# Minibinder variants against FabZ

The target was bacterial 3-hydroxyacyl-[acyl-carrier-protein] dehydratase FabZ.

Target sequence: MTQTLEAIDFAAIQRMLPHRYPFLLIDRVLSCEPGECVTALKNVTANEEFFQGHFPGNPVMPGVLMLEALAQTCGVLASKTANTGAEDGVILLFAGIDKARFKRQVIPGDQLILSGQLTKRKRDIWCFSAEARVDEQLACRADLLCAIHTPA

Starting binder: DWMVEFARKSIAFVEHDSPKYVKGFSFALIALVKGMLREGSPEVRRLAREFKEKLEKKLKEANQ

Co-folded model of the target and the binder:
Amino acid sequence: MTQTLEAIDFAAIQRMLPHRYPFLLIDRVLSCEPGECVTALKNVTANEEFFQGHFPGNPVMPGVLMLEALAQTCGVLASKTANTGAEDGVILLFAGIDKARFKRQVIPGDQLILSGQLTKRKRDIWCFSAEARVDEQLACRADLLCAIHTPA
Amino acid sequence: DWMVEFARKSIAFVEHDSPKYVKGFSFALIALVKGMLREGSPEVRRLAREFKEKLEKKLKEANQ
Repeated sequence: MTQTLEAIDFAAIQRMLPHRYPFLLIDRVLSCEPGECVTALKNVTANEEFFQGHFPGNPVMPGVLMLEALAQTCGVLASKTANTGAEDGVILLFAGIDKARFKRQVIPGDQLILSGQLTKRKRDIWCFSAEARVDEQLACRADLLCAIHTPA
Repeated sequence: DWMVEFARKSIAFVEHDSPKYVKGFSFALIALVKGMLREGSPEVRRLAREFKEKLEKKLKEANQ
């Protein structure tokens, strides 16, 4: 079908999200249905910044960074749903996490498939159900609470 | 169980990585601590309090 996103280049991601090196964690957006769902990916390589401390000789992606990657993924969905983003001064702030579960470790060579589904939208409060998977195995899931800040 | 091991490894991340790098993820770290305190078993909640204490110390170091 012709509705798949063209590969979103880096500039497009930067127009939607305010995150920059070394805190921007998503590499590519695979699909996005505004108002409904989004899928993105992160390639977890041997050269990630967070492996320097976590752990020397035993690289394991910190679970908190899986949650951050999910939040950034949901930020893309929010940007597409509201048809606005970081380039317009709109900021999506991570406001809370609920029902977090971590099911497997993520290590170099894994590709995280990051998905988010909009579950509630009430004015400035947006809620998402989010999952990160490797080879279809659940690595992390959480409900994400985000606050959207729109310039006056 | 899994949350116990995750909490211990998250404490290690906070201890091992630089204050500036850890500070860059402070919102996510705080949100994780709050979730563990709300939903964790007694052992998970005890680890979450240790995590919170170490995080606060690290963030204080990051500010000077």

All structures and binding outcomes here were predicted from modeled interfaces rather than measured.

Round 1. Mutating binder Arg38 to Lys in helix 2 left predicted binding about unchanged. The starting design had no reliable pose on FabZ, and the lysine, which kept the positive charge, found no consistent target partner. The starting design remained the reference, meaning the best design so far and the basis for the next round.

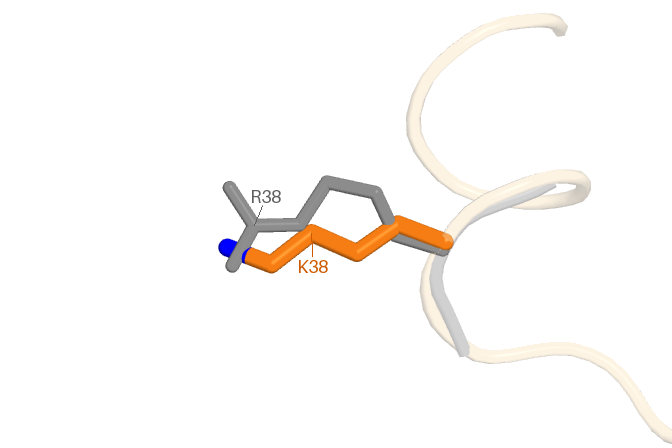
Arg38 to Lys, with the old binder overlaid on the new pose, the old side chain gray and the new one orange; target residues, blue in close-ups, are too distant to appear here. Throughout, dashed lines are the polar contacts of just the one model drawn; the text counts only contacts that most of the models share.

Round 2. Phe13 to Asn in helix 1, with Ala28 to Phe in helix 2, was predicted to bind worse. The pair removed an aromatic ring from one helix and added one to the other. Without a dependable pose, the loss could not be assigned to either mutation, and both were dropped.

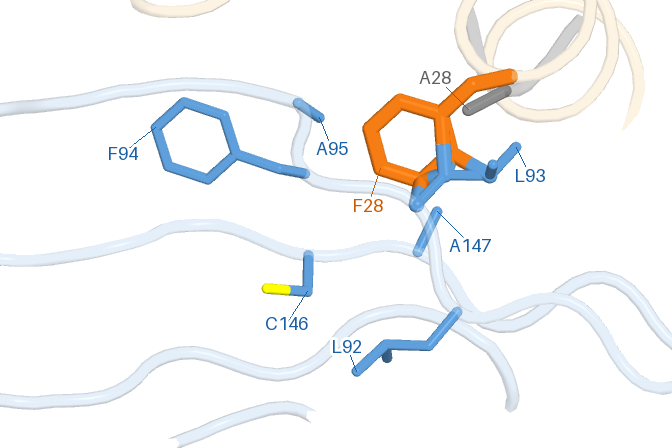
Ala28 to Phe near target Leu93, Phe94 and Ala95, with the old binder overlaid on the new pose.

Round 3. Phe25 to Leu in helix 2 underperformed in silico and was not kept. Leucine is hydrophobic but lacks the broad face of phenylalanine. The position may need that larger surface, although the binder's placement was too uncertain to tell.

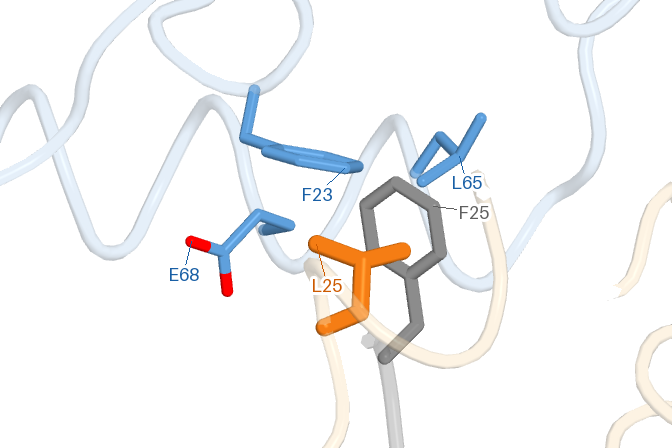
Phe25 to Leu beside target Phe23, Leu65 and Glu68.

Round 4. Gly24 to Asn in helix 2 reduced predicted binding, so the glycine stayed. Adding a polar side chain where there had been none could have hindered a close approach to FabZ, but there were no trustworthy contacts to confirm this.

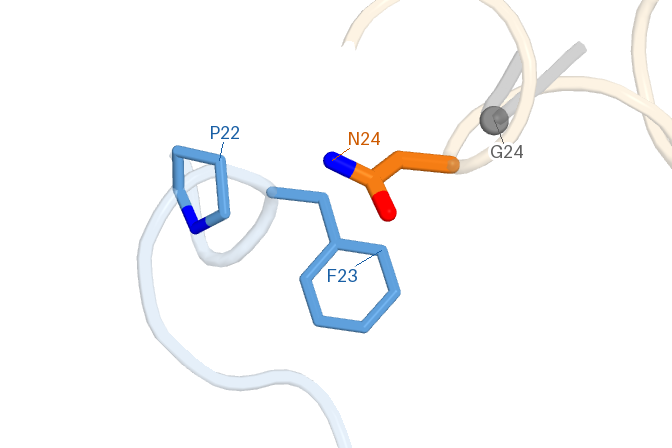
Gly24 to Asn beside target Pro22 and Phe23.

Round 5. With Ala31 to Gly and Glu39 to Asp, both in helix 2, predicted binding was essentially unchanged. One mutation removed a methyl group and the other shortened an acidic side chain. The binder still lacked a well-defined pose, and neither was retained.

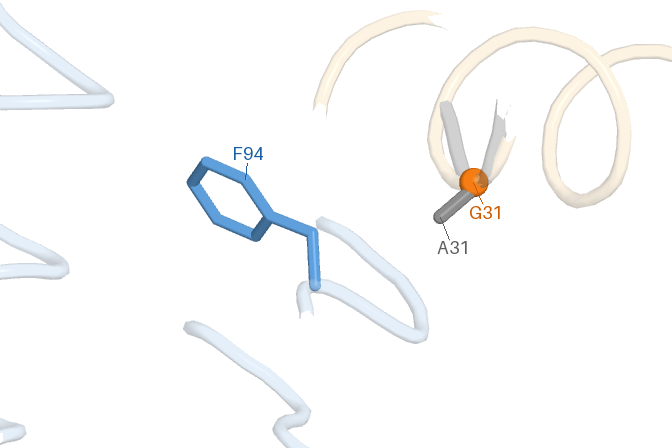
Ala31 to Gly near target Phe94, with the old binder overlaid on the new pose.

Round 6. Phe13 to Arg was disfavored by the calculation and discarded. A flexible, charged side chain replaced a nonpolar ring on helix 1. The pose remained unresolved, but this single mutation suggested that the phenylalanine itself was useful.

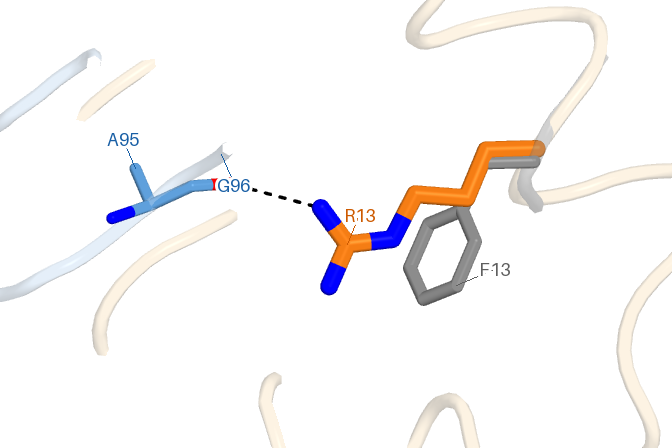
Phe13 to Arg near target Ala95 and Gly96, with the old binder overlaid on the new pose.

Round 7. Glu5 to Gln in helix 1, combined with Phe25 to Leu, was predicted to bind worse. No reliable contacts were available to explain it. Phe25 to Leu had already been unfavorable alone, and removing the charge at position 5 did not rescue it. The starting design was still the reference.

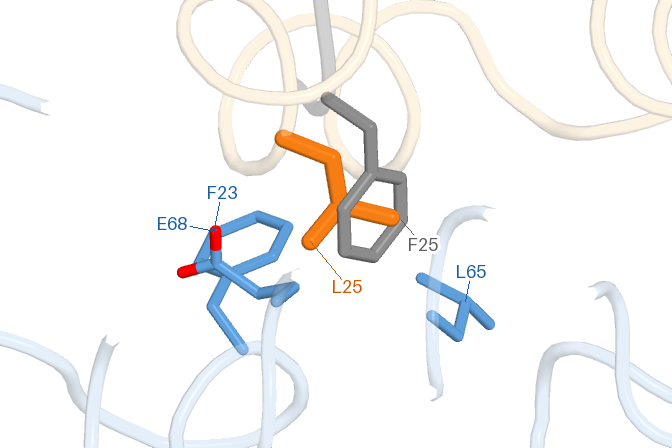
Phe25 to Leu in the double mutant, with target Phe23, Leu65 and Glu68.

Round 8. Lys9 to Leu in helix 1 greatly improved predicted binding. The binder now took a defined pose, with Leu9 resting against target His54, Phe55 and Val60 and its backbone hydrogen bonded to His54. This largely nonpolar loop patch probably suited leucine because covering it no longer meant burying a charge. The variant became the reference.

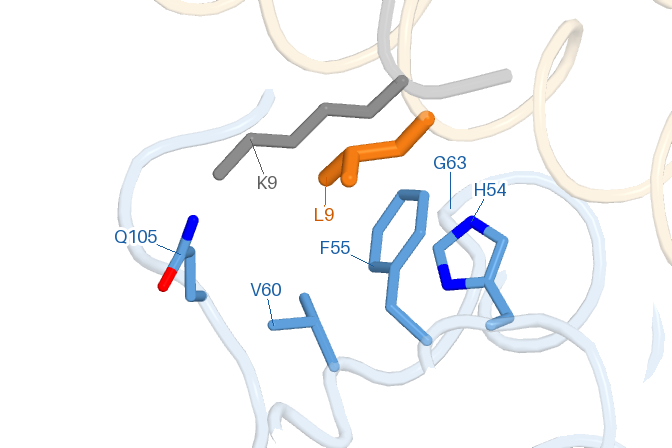
Lys9 to Leu among target His54, Phe55 and Val60.

Round 9. Gly35 to Ala in helix 2 outperformed the reference in silico and was carried forward. Glycine had only grazed target Ile97, whereas the alanine methyl group packed against it. The gain plausibly came from filling a small hydrophobic gap, perhaps helped by alanine's stronger preference for a helix.

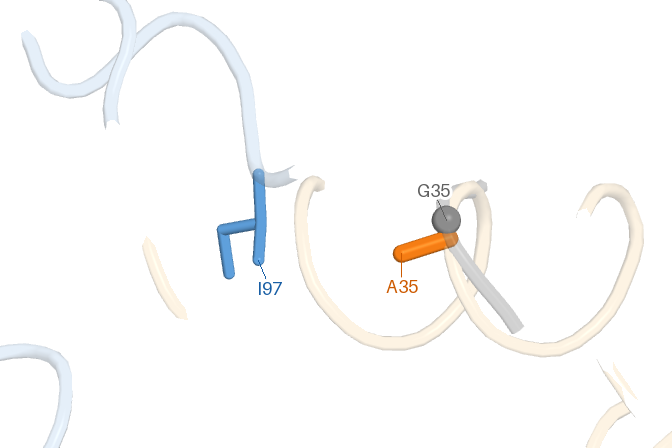
Gly35 to Ala beside target Ile97.

Round 10. Leu9 to Glu with Phe13 to Leu was predicted to bind far worse and was rejected. Glu9 kept the backbone hydrogen bond and packing with target His54 but lost Phe55 and Val60. Binder Phe13 had touched target Phe50, Pro62, Val64 and Leu65, of which Leu13 reached only Pro62. Elsewhere, contacts with target Asp98, Phe102 and Gln105 disappeared, while binder Phe25 picked up target Leu25. Both mutations thinned the nonpolar packing of helix 1, a likely cause of the drop, though their shares could not be separated.

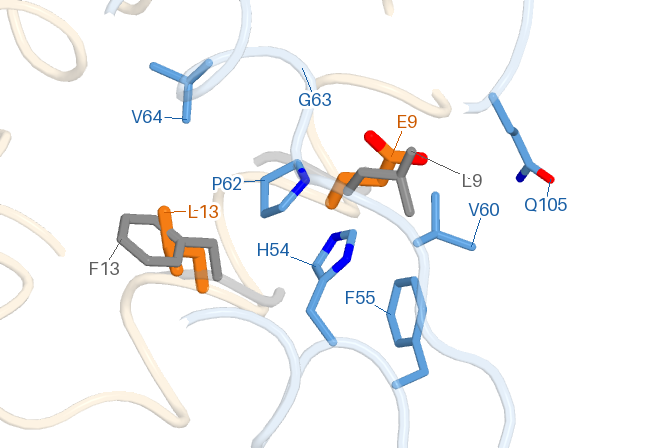
Leu9 to Glu and Phe13 to Leu, with target His54, Phe55, Val60, Pro62 and Val64.

Round 11. Phe13 to Ile sharply reduced predicted binding. The ring had spanned target Phe50, Pro62, Val64 and Leu65, and with isoleucine the binder could no longer be placed reliably. Hydrophobicity alone therefore seemed insufficient. Together with the Asn, Arg and Leu variants, this pointed to a need for the ring's reach and flat shape, and Phe13 stayed.

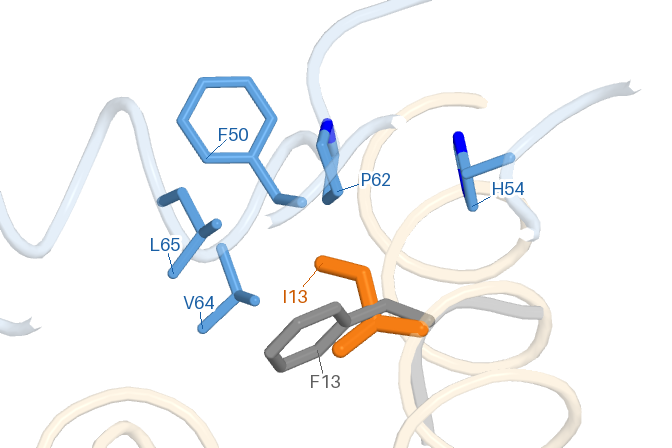
Phe13 to Ile, overlaid on the reference pose, with target Phe50, Pro62, Val64 and Leu65.

Round 12. Leu32 to Val in helix 2 underperformed in silico and was set aside. Leucine had reached target Val64 and Leu67, but valine met only Val64, and neighboring binder Ala31 lost touch with target Gly96. The shorter side chain apparently could not extend far enough toward this hydrophobic part of the target helix.

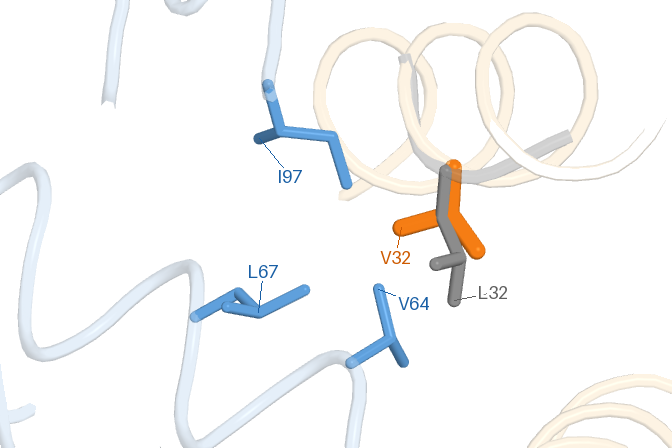
Leu32 to Val with target Val64, Leu67 and Ile97.

Round 13. Phe6 to Asn in helix 1, with Asp17 to His in the following loop, was strongly favored by the calculation and became the reference. Phe6 had lain against target Gly63, Met66, Phe102 and Arg104; Asn6 kept the Phe102 contact and hydrogen bonded to the Gly63 backbone. Asp17 had only brushed target Glu49 and Phe50, whereas His17 packed against Phe50 and Gln52 and hydrogen bonded to their backbones. Binder Trp2 and Leu32 gained contacts with target Gln105 and Phe102, respectively, while binder Phe13 lost target Val64. The new hydrogen bonds may have helped, as may removing an acid near target Glu49, but neither mutation was tested alone.

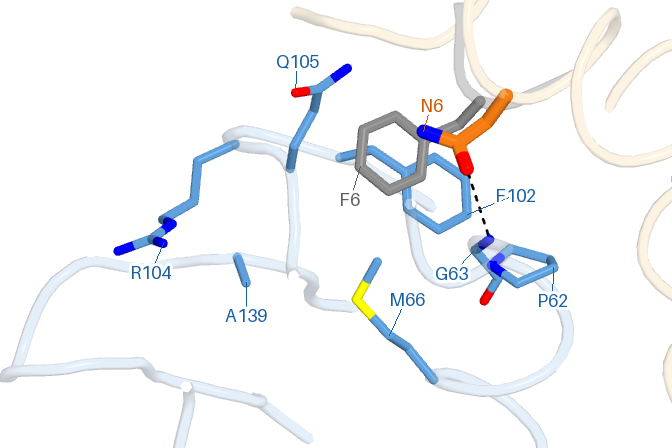
Phe6 to Asn with target Gly63, Met66, Phe102 and Arg104.

Round 14. Phe27 to Gln in helix 2 made no appreciable difference to predicted binding and was not adopted. Both side chains leaned on target Leu93, and glutamine added a hydrogen bond to the target Phe94 backbone. That bond may have offset the loss of nonpolar surface, or the position may simply be tolerant.

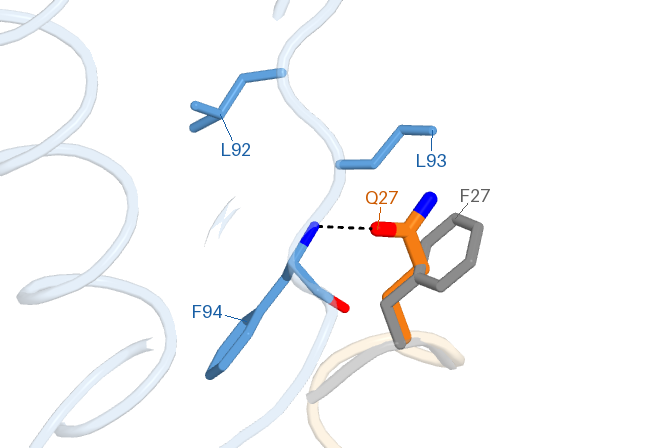
Phe27 to Gln beside target Leu92, Leu93 and Phe94.

Round 15. Lys20 to Leu and Arg38 to Met, both in helix 2, left predicted binding about level, and the reference stood. Either residue at position 20 only skimmed target Phe23. Met38 gave up arginine's salt bridge to target Asp98 and its hydrogen bond to the Ile97 backbone, with no lasting contact in return. Unless the mutations offset each other, those polar contacts contributed little, as is common where water competes for them.

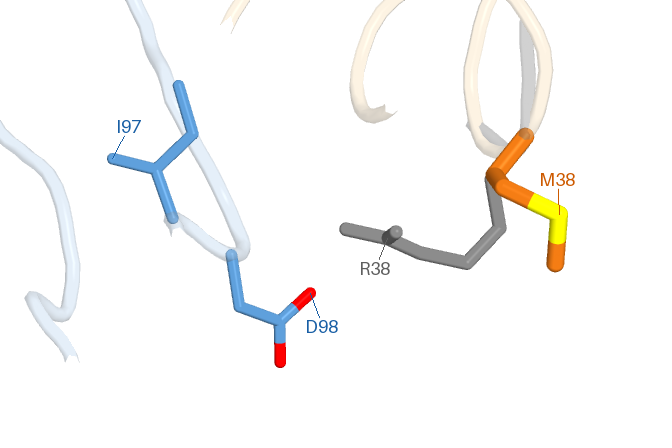
Arg38 to Met near target Ile97 and Asp98.

Round 16. Trp2 to Leu, in the binder's N-terminal loop, was predicted to bind better and joined the reference. Leucine preserved the backbone-to-backbone hydrogen bond with target Phe102 and the packing against Phe102, Lys103 and Arg104. It lost tryptophan's contact with Gln105 and hydrogen bond to the Lys103 backbone. The contacts thus did not explain the gain, though a smaller side chain may have fitted this target loop more easily.

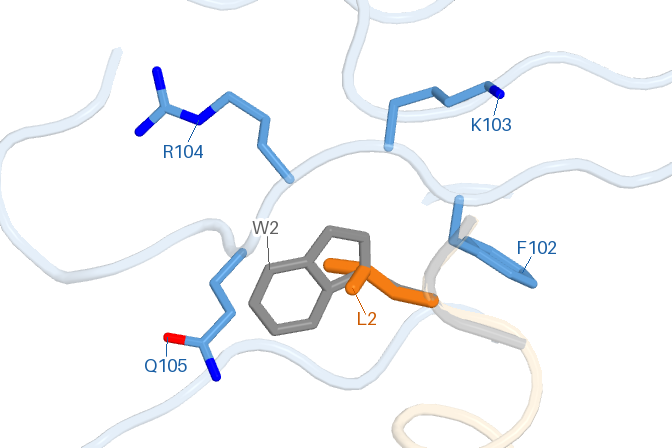
Trp2 to Leu along target Phe102, Lys103, Arg104 and Gln105.

Round 17. Asn6 to Glu was roughly neutral in the calculation, so asparagine was retained. Glutamate likewise hydrogen bonded to the target Gly63 backbone and touched Phe102, suggesting that either polar residue could serve. Nearby contacts shifted: binder Leu9 gained a backbone hydrogen bond to target His54 but lost Pro62, binder His16 bonded to the target Gly53 backbone, and binder His17 lost its hydrogen bonds to target Gln52 and His54.

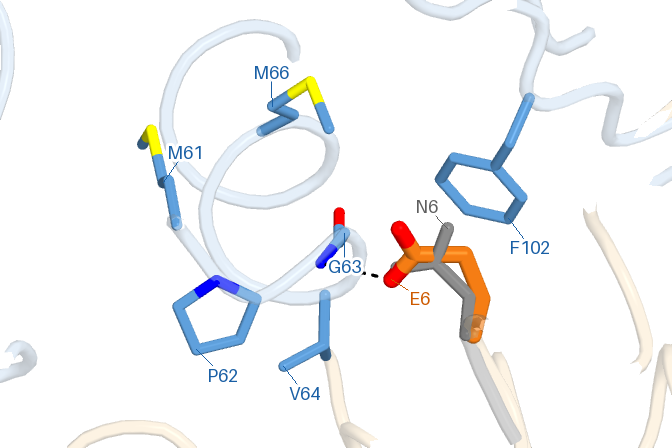
Asn6 to Glu with target Pro62, Gly63, Met66 and Phe102.

Round 18. His17 to Tyr reduced predicted binding and was not kept. In the reference, histidine packed against target Phe50 and Gln52 and hydrogen bonded to His54 and the Gln52 backbone. Tyrosine kept most of this and added a bond to the Phe50 backbone, but merely packed against His54, while binder Leu9 lost target Val60 and Pro62. Since the His54 bond had been lost without penalty in round 17, a likelier cause was that the larger ring disturbed the seating of helix 1.

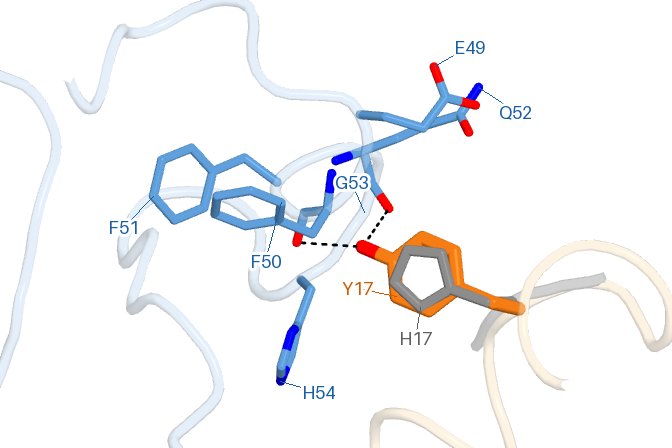
His17 to Tyr with target Phe50, Gln52 and His54.

The best design overall was the reference from round 16, which was predicted to bind far better than the start and had a confidently modeled interface. It carried Trp2 to Leu, Phe6 to Asn, Lys9 to Leu, Asp17 to His and Gly35 to Ala.

Final binder: DLMVENARLSIAFVEHHSPKYVKGFSFALIALVKAMLREGSPEVRRLAREFKEKLEKKLKEANQ

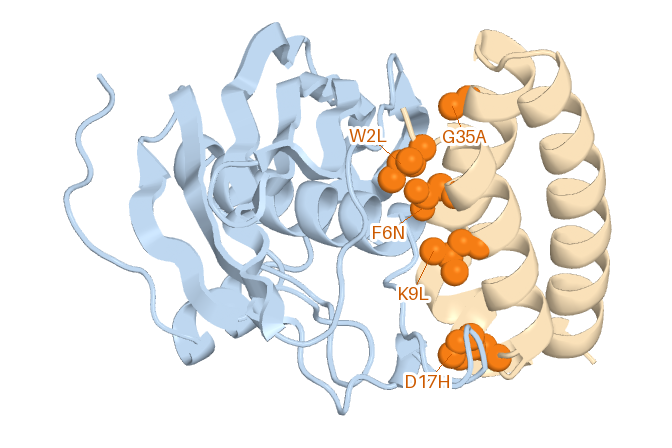
The final complex, with FabZ pale blue, the binder pale orange and side chains that differ from the start as orange spheres.

Against FabZ, the predictions favored a closely fitted nonpolar face across two binder helices. On helix 1, this meant leucine at position 9 against target His54, Phe55, Val60 and Pro62, and phenylalanine at 13 against Pro62 and Leu65. On helix 2, it meant phenylalanine at 25 against target Phe23, Leu65 and Glu68, leucine at 32 reaching Val64, Leu67 and Phe102, and alanine at 35 against Ile97.

Around that face, the calculations favored leucine at binder position 2 beside the target Phe102 loop, a hydrogen-bonding residue such as Asn or Glu at 6 for the target Gly63 backbone, and histidine at 17 for the target loop around Gln52. Binder positions 20, 27 and 38 tolerated the replacements tried. The changes to avoid, by these predictions, were a charge at 9, loss of the ring at 13 or 25, a shorter side chain at 32, tyrosine at 17 and asparagine in place of Gly24.